Target, S-methyl-5'-thioadenosine phosphorylase: MNAEVAIIGGTGVYDSDAFENVREVEVDTPFGKPSDRILIGEFEGRRVAFLPRHGRGHIYSPTHVPYRANIYALKELGVSRIISIAAVGSLKEEVKPLDIVIPDQIFDRTKHRRDTFFDDVVVHVGMAEPFCAELRDAAISVLKELGLSFHPRGTYVCIEGPQFSTKAESNVYRQLGFDIIGMTALPEAKLAREAEICYLTIATVTDYDVWKDEPVDVKTVLENAAKNEENVKKILRKLIPAIPEERECECRDALRFAITTSPDRITNEAREKLGIFLNKYL

Starting design, a 66-residue minibinder: RPTAPERRELLREALLIVRRSDGDDRLIHLLARALGGFSASEVMAATRSDDGIEELADRAAARYAQ

Backbone model:
Amino acid sequence: MNAEVAIIGGTGVYDSDAFENVREVEVDTPFGKPSDRILIGEFEGRRVAFLPRHGRGHIYSPTHVPYRANIYALKELGVSRIISIAAVGSLKEEVKPLDIVIPDQIFDRTKHRRDTFFDDVVVHVGMAEPFCAELRDAAISVLKELGLSFHPRGTYVCIEGPQFSTKAESNVYRQLGFDIIGMTALPEAKLAREAEICYLTIATVTDYDVWKDEPVDVKTVLENAAKNEENVKKILRKLIPAIPEERECECRDALRFAITTSPDRITNEAREKLGIFLNKYL
Amino acid sequence: RPTAPERRELLREALLIVRRSDGDDRLIHLLARALGGFSASEVMAATRSDDGIEELADRAAARYAQ
């Protein structure tokens, strides 16, 4: 059971009307089970996987999402591109609720997450550009076509959670020039790079984090959540068929010069566990 | 000003959206703030079952009426 593209997000962005011939797949990995069973089907003529990041029923906090198992499982299924759907807070006045952000940078404020596959093999991947330029360009083109309010760049600060920021912290992030804040971009983006999988975040702005005092009512929360879900579904229906068949990005060969450990020093256990990433270079 | 039944139904619909979001922590936080007097953990716990959703919607509607 193979897929070319994976969507990682909450079940509210799963578009059952766009998927055909869907099957649930269980995948076991050396890093444990993924967050949930993976849905695989035809989406606008492409083989697409959907993975609920927190598991159905929201059983994983951001710290405890099994990120390594998730990305490993998607690699085993043949996924070469991941589209991450993430709700974020805004750190800037001009980045408003209902806007879409296509970030181009990530700032890591996490502290308790396993963020590499390579415990027993020394591998140093480049992370200067953590998101795939080809995917970002495709997403930006789709957003222009749809006429949605969006921002084509920005820095996502990823915090550990589970608490939201203090006002002092939120204001420091603003002073540093960060644009959006969330809890789930890392280590997901880093692990995708290690797996040579293109990674894109489509960020839906839900609020102004904690730095801006705004009244919030239930009707507004309901309307904005429904609109964000609707907009994501529109974006995905156009984006997924627009992704090129072949990759010309550097993501596909991220490990080419990154493996430092001599091949003869890589243990049989590491070769069995990590061969899916390393074999094309050994 | 919405009637108590109208507000209860709006709260119920919002809780159903939280459940299907499956990990949109920001949505959970926003709804807890909008309901007033309920924590994010109470909101999330309520969404785990249909009975939980109905109970929280009742409690939130009753609190607003006061």

On one side of the site, a target helix presented V218, V221, L222, A225 and E229 to the binder's first two helices. Next to it, target V88, G89 and F164 lined a pocket with the acidic D207 and D209. Target T11, G12, H54 and H58 met the binder around the loop joining those helices.

Nothing was measured in the lab; the structures and all effects on binding were computed. Every mutation below was made in the binder.

## Step 1: position 31

The first mutation was L to I at position 31, in helix 2, where leucine rested against target V218. Predicted binding was about the same, so the starting design stayed. Isoleucine only grazed target V221, while binder R33 picked up target V216. The small losses and gains may have offset each other.

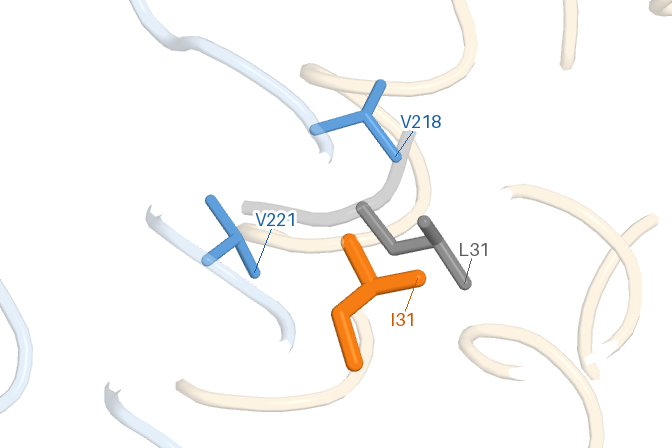
L to I at position 31 beside target V218 and V221, with the old side chain gray, the new one orange and target residues blue. Dashes in these pictures mark polar contacts in a single prediction; the text counts only contacts that most of the models share.

## Step 2: position 26

Next came R to M at position 26. This helix 2 arginine lay against target A87, V88, G89 and F164 and formed salt bridges with D207 and D209. The variant was predicted to bind worse, and it could not be placed reliably on the target. Methionine is long but uncharged, so it probably left the aspartates without a partner.

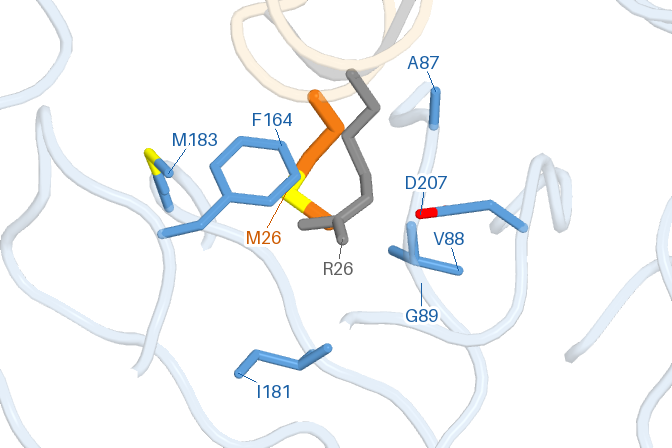
R to M at position 26 among target V88, G89, F164 and D207.

## Step 3: position 30

L to D at position 30 replaced a helix 2 leucine touching target T206, D207, V216 and V221. It came out level in the prediction and was not kept. Aspartate still contacted target V221 and D207, despite sharing the latter's negative charge. The contacts did not explain why this was tolerated.

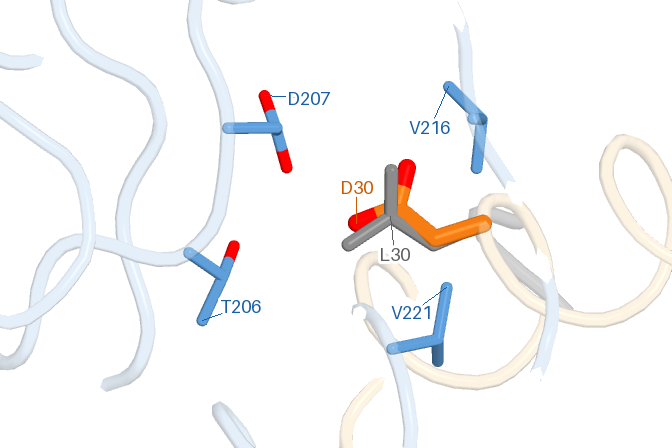
L to D at position 30 with target T206, D207, V216 and V221.

## Step 4: position 34

A to R at position 34 changed a helix 2 alanine nestled against target V216, D217 and V218. The mutation was predicted to destabilize the complex. No dependable binding geometry emerged, but a plausible reason was that the helix passed too close to the target to accommodate arginine.

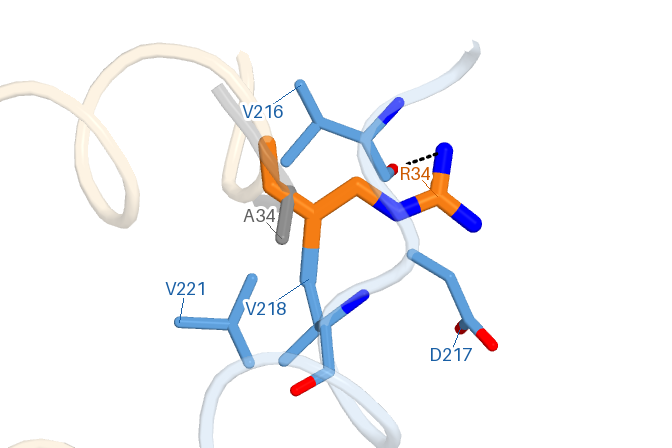
A to R at position 34 near target V216, D217 and V218.

## Step 5: positions 22, 23 and 26

This step combined D to T at position 22, G to K at position 23 and R to Q at position 26. In the binder's loop, D22 had hydrogen-bonded to target T11 and G57, and the G23 backbone to target H54 and H58. Binder R26 had occupied the acidic pocket.

The combination came out behind in the prediction, with its placement uncertain. Losing the charge at 26 could account for that, as in step 2, though replacing a flexible glycine may also have strained the loop.

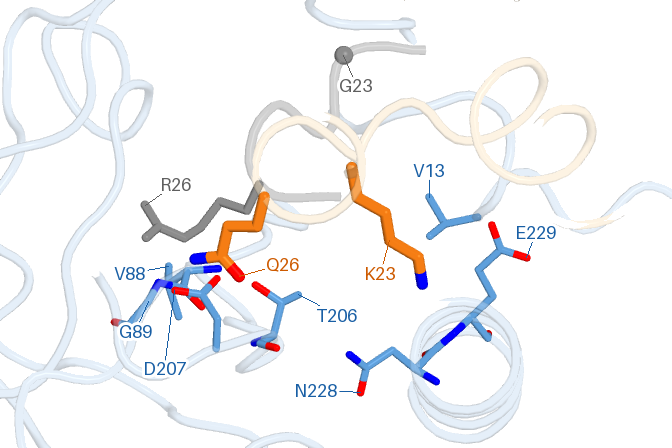
R to Q at position 26 and G to K at position 23, overlaid on the earlier design's pose, with target V88, D207 and E229.

## Step 6: positions 21, 26 and 27

S to H at position 21 accompanied R to K at position 26 and L to I at position 27. The loop serine had skimmed target G10, T11 and G12, the arginine had paired with target D207 and D209, and the leucine had touched target A225.

This variant was expected to be a weaker binder, and its contacts could not be assigned with confidence. Lysine kept the charge but may have been a poor substitute for arginine's broad, hydrogen-bonding guanidinium group. Either companion mutation could also have been responsible.

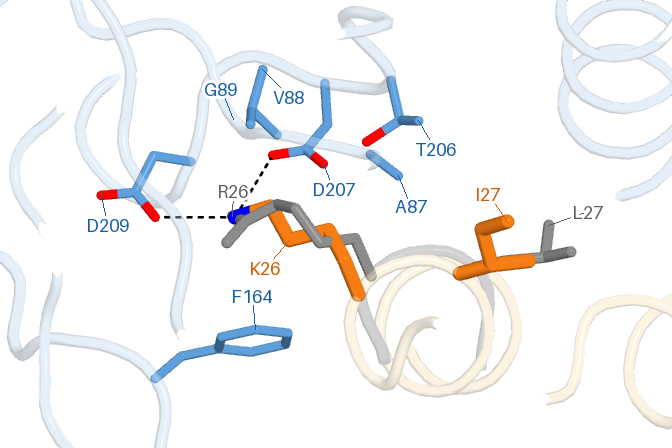
R to K at position 26 and L to I at position 27 with target F164, D207 and D209.

## Step 7: position 20

R to L at position 20 altered the end of helix 1, where arginine made a salt bridge with target E229 and backbone hydrogen bonds to target T11 and G12. The prediction was for worse binding, with no trustworthy pose to inspect. Leucine cannot pair with glutamate, making the lost salt bridge a likely cause.

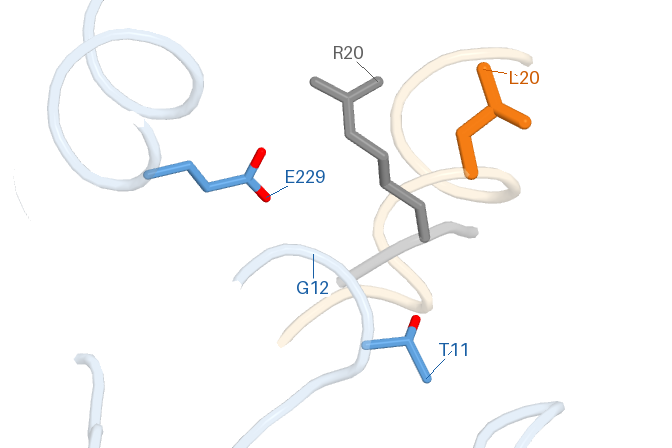
R to L at position 20 beside target T11, G12 and E229.

## Step 8: positions 20, 23 and 33

Here the mutations were R to T at position 20, G to T at position 23 and R to L at position 33. Binder R20 had paired with target E229, the glycine had bonded to target H54 and H58, and binder R33 had hydrogen-bonded to the backbone of target E214.

Together they were predicted to destabilize the complex, leaving the starting design as the best design so far. The binding mode was unresolved. Removing R20 may have been enough, judging from step 7.

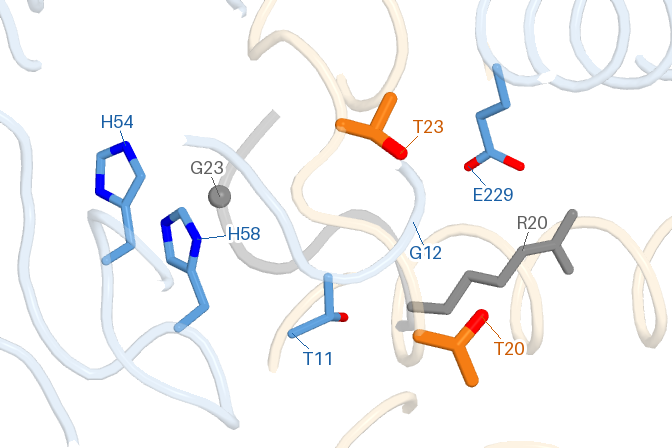
G to T at position 23 and R to T at position 20, overlaid on the earlier design's pose, with target H54, H58 and E229.

## Step 9: position 11

L to V at position 11 shortened a helix 1 side chain that leaned on target V218. The variant was predicted to bind far better and became the best design so far.

Valine kept that contact, and binder I17 now reached target A225 and A226. Binder D22 traded target R56 and G57 for G10, and binder R26 lost target A87. The smaller side chain perhaps let helix 1 settle more snugly along the target helix.

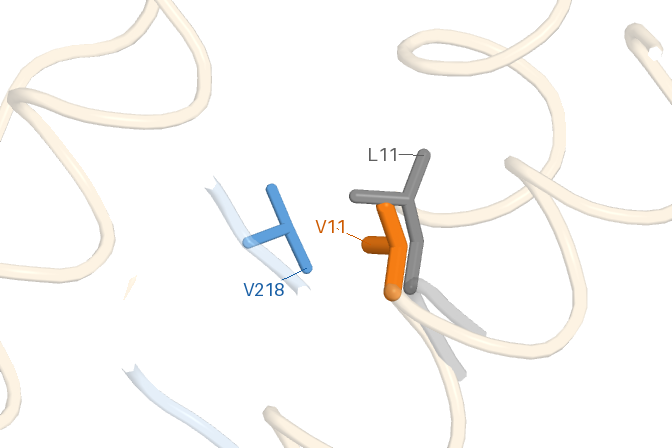
L to V at position 11 against target V218.

## Step 10: positions 17, 25 and 27

With binder V11 in place, this step tried I to N at position 17, D to L at position 25 and L to K at position 27. The isoleucine had covered target L222, A225 and A226, the aspartate had hydrogen-bonded to target H58, and the leucine had met target A225.

The variant came out far behind in the prediction. Asparagine hydrogen-bonded to target E229, lysine formed a salt bridge with it, and the new leucine touched target P62. The added polar contacts probably could not repay the lost hydrophobic packing.

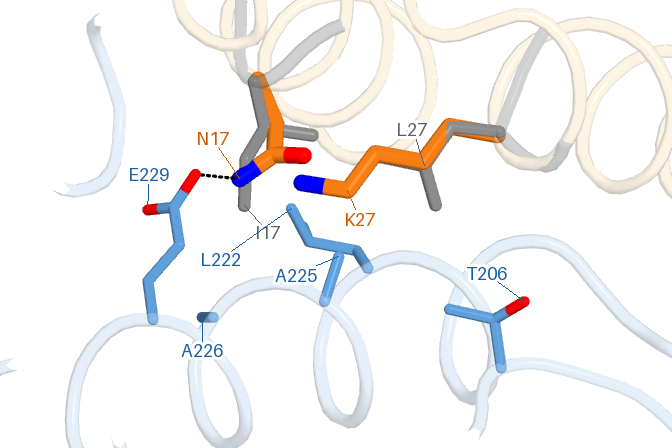
I to N at position 17 and L to K at position 27 with target L222, A225, A226 and E229.

## Step 11: position 7

R to Y at position 7 replaced a helix 1 arginine that only brushed target V218. The result was expected to be a stronger binder, and Y7 was carried forward with V11. Tyrosine made fuller contact with target V218, its ring presumably suiting that nonpolar side chain better than a flexible, charged arm.

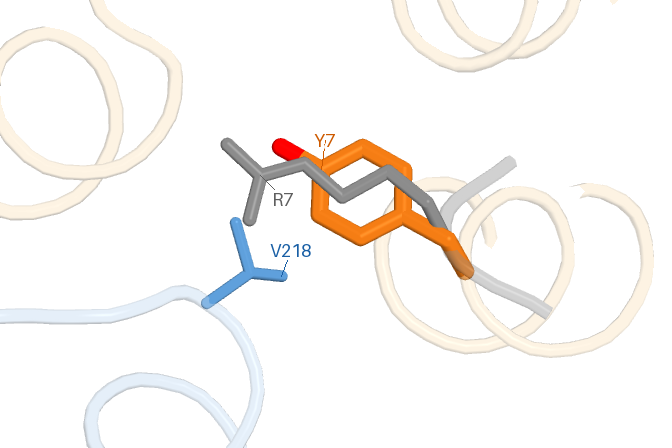
R to Y at position 7 next to target V218.

## Step 12: positions 20, 35 and 44

R to F at position 20 was joined by L to A at position 35 and M to F at position 44. The arginine had engaged target T11, G12 and E229, the helix 2 leucine target V218, and the helix 3 methionine target H58.

Much worse binding was predicted. Binder F20 kept a backbone bond to target T11 but had no salt bridge, the alanine scarcely reached target V218, and binder F44 stayed on target H58. Binder I17 also lost target A225 and A226, and binder R33 its bond to target E214, so the damage was probably spread across the interface.

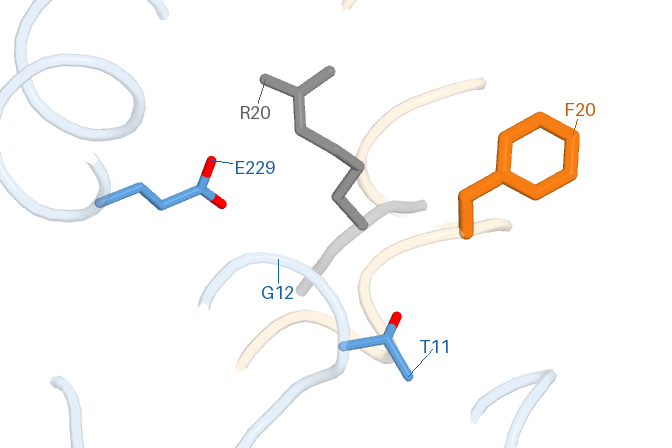
R to F at position 20 with target T11, G12 and E229.

## Step 13: position 13

E to R at position 13 reversed the charge of a helix 1 residue lying against target L222. The prediction was essentially unchanged, and glutamate stayed. Arginine touched the same leucine, suggesting that this contact relied on the side chain's carbon stem more than its charge.

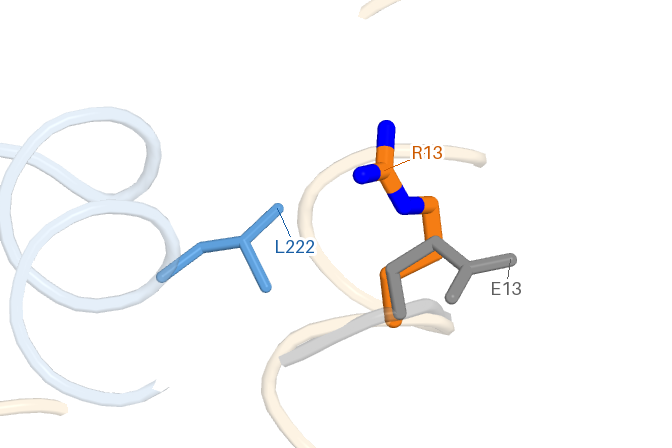
E to R at position 13 beside target L222.

## Step 14: positions 10, 20 and 24

This variant carried L to F at position 10, R to E at position 20 and D to N at position 24. The leucine had contacted target K219, the arginine had paired with target E229, and the aspartate had just reached target A87.

It was expected to be a weaker binder. Phenylalanine added target L222, asparagine met target H58, and binder D22 swapped hydrogen bonds to target T11 for a salt bridge with target R53. Binder E20 kept the backbone bonds but lost the pairing with target E229, which may have outweighed the gains.

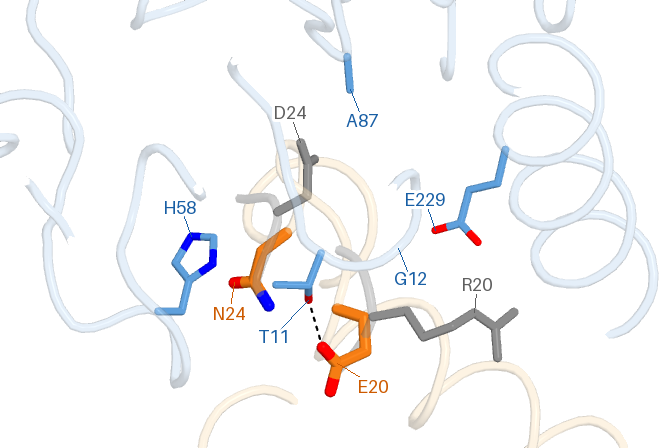
R to E at position 20 and D to N at position 24 with target T11, G12, H58 and E229.

## Step 15: positions 10, 26 and 48

L to P at position 10 went in with R to K at position 26 and R to H at position 48. The leucine had rested on target K219, binder R26 had filled the acidic pocket, and binder R48, in helix 3, had grazed target G57.

The set was predicted to destabilize the complex greatly. Lysine retained salt bridges to target D207 and D209, histidine remained peripheral, and proline only skimmed target V218 and L222. Proline disrupts helical hydrogen bonding, making it a natural suspect, but its effect was not isolated.

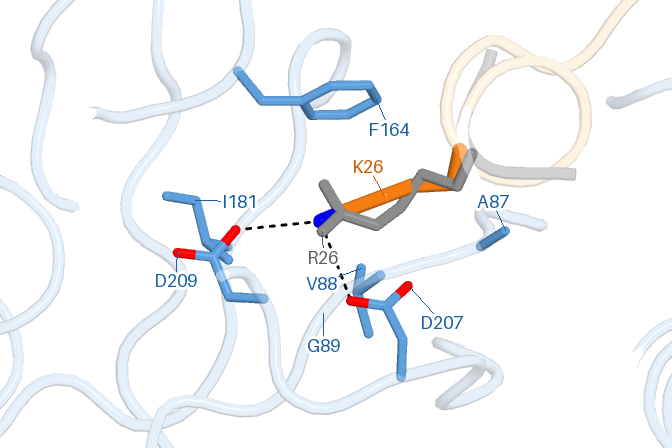
R to K at position 26 among target V88, F164, D207 and D209.

## Step 16: position 25

D to N at position 25 neutralized a helix 2 residue that by then sat against target P62. The variant came out neither ahead nor behind in the prediction and was set aside. Asparagine lightly touched target P62, F164 and M183, and the charge here seemed to matter little.

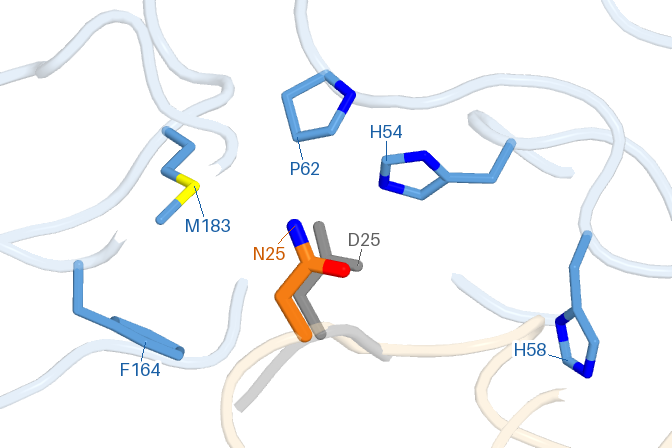
D to N at position 25 near target P62, F164 and M183.

## Step 17: positions 13, 24 and 28

E to R at position 13 returned, alongside D to Y at position 24 and I to S at position 28. The glutamate had touched target L222, the aspartate had marginal contact with target A87, and the isoleucine had no consistent target partner.

The variant was predicted to bind better, and all three mutations were kept. Arginine stayed on target L222, tyrosine lay against target H54 and H58, and serine made no lasting target contact. Binder S21 gained a backbone bond to target H58, while binder D22 left target T11 for a salt bridge with target R53. Given step 13, tyrosine packing on the histidines was a plausible explanation, though it was never tested alone.

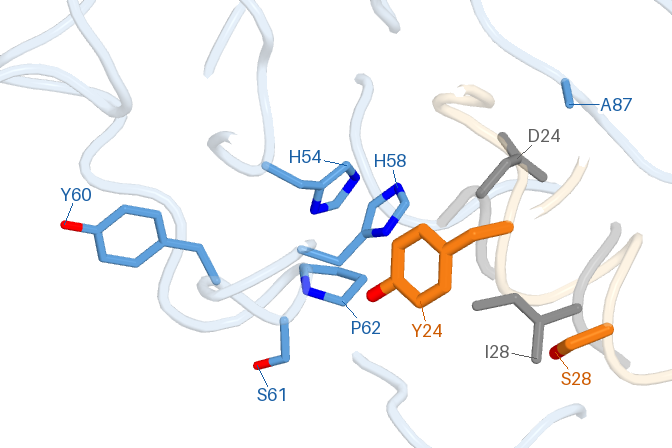
D to Y at position 24 and I to S at position 28 with target H54, H58 and A87.

## The resulting design

The best design overall was: RPTAPEYRELVRRALLIVRRSDGYDRLSHLLARALGGFSASEVMAATRSDDGIEELADRAAARYAQ

It carried Y7, V11, R13, Y24 and S28, and was predicted to bind far better than the start, with a confidently modelled interface.

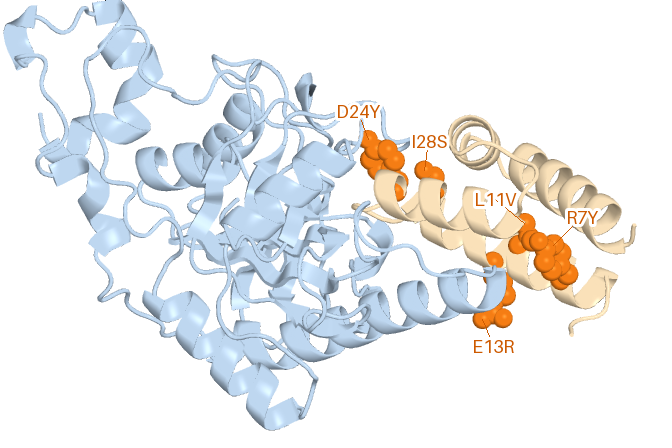
The whole final complex, with the target pale blue, the binder pale orange and side chains differing from the start as orange spheres.

Along the target helix, the predictions favored well-fitted nonpolar packing: tyrosine at binder position 7 and a compact valine at 11 against target V218, a small alanine at 34, and hydrophobic residues at 17 and 27 near target A225. An aromatic ring at binder position 24, facing target H54 and H58, was favored as part of a combination. Binder positions 13, 25, 30 and 31 each tolerated the single substitution tried.

The predictions also favored arginine at binder position 20, facing target E229, and at 26, facing target D207 and D209. Every variant replacing either fell behind, so losing them was the clearest thing to avoid, along with a bulky arginine at 34. On the less direct evidence of combined mutations, the predictions also argued against polar residues at 17 and 27, proline within helix 1, and replacing the loop glycine at 23.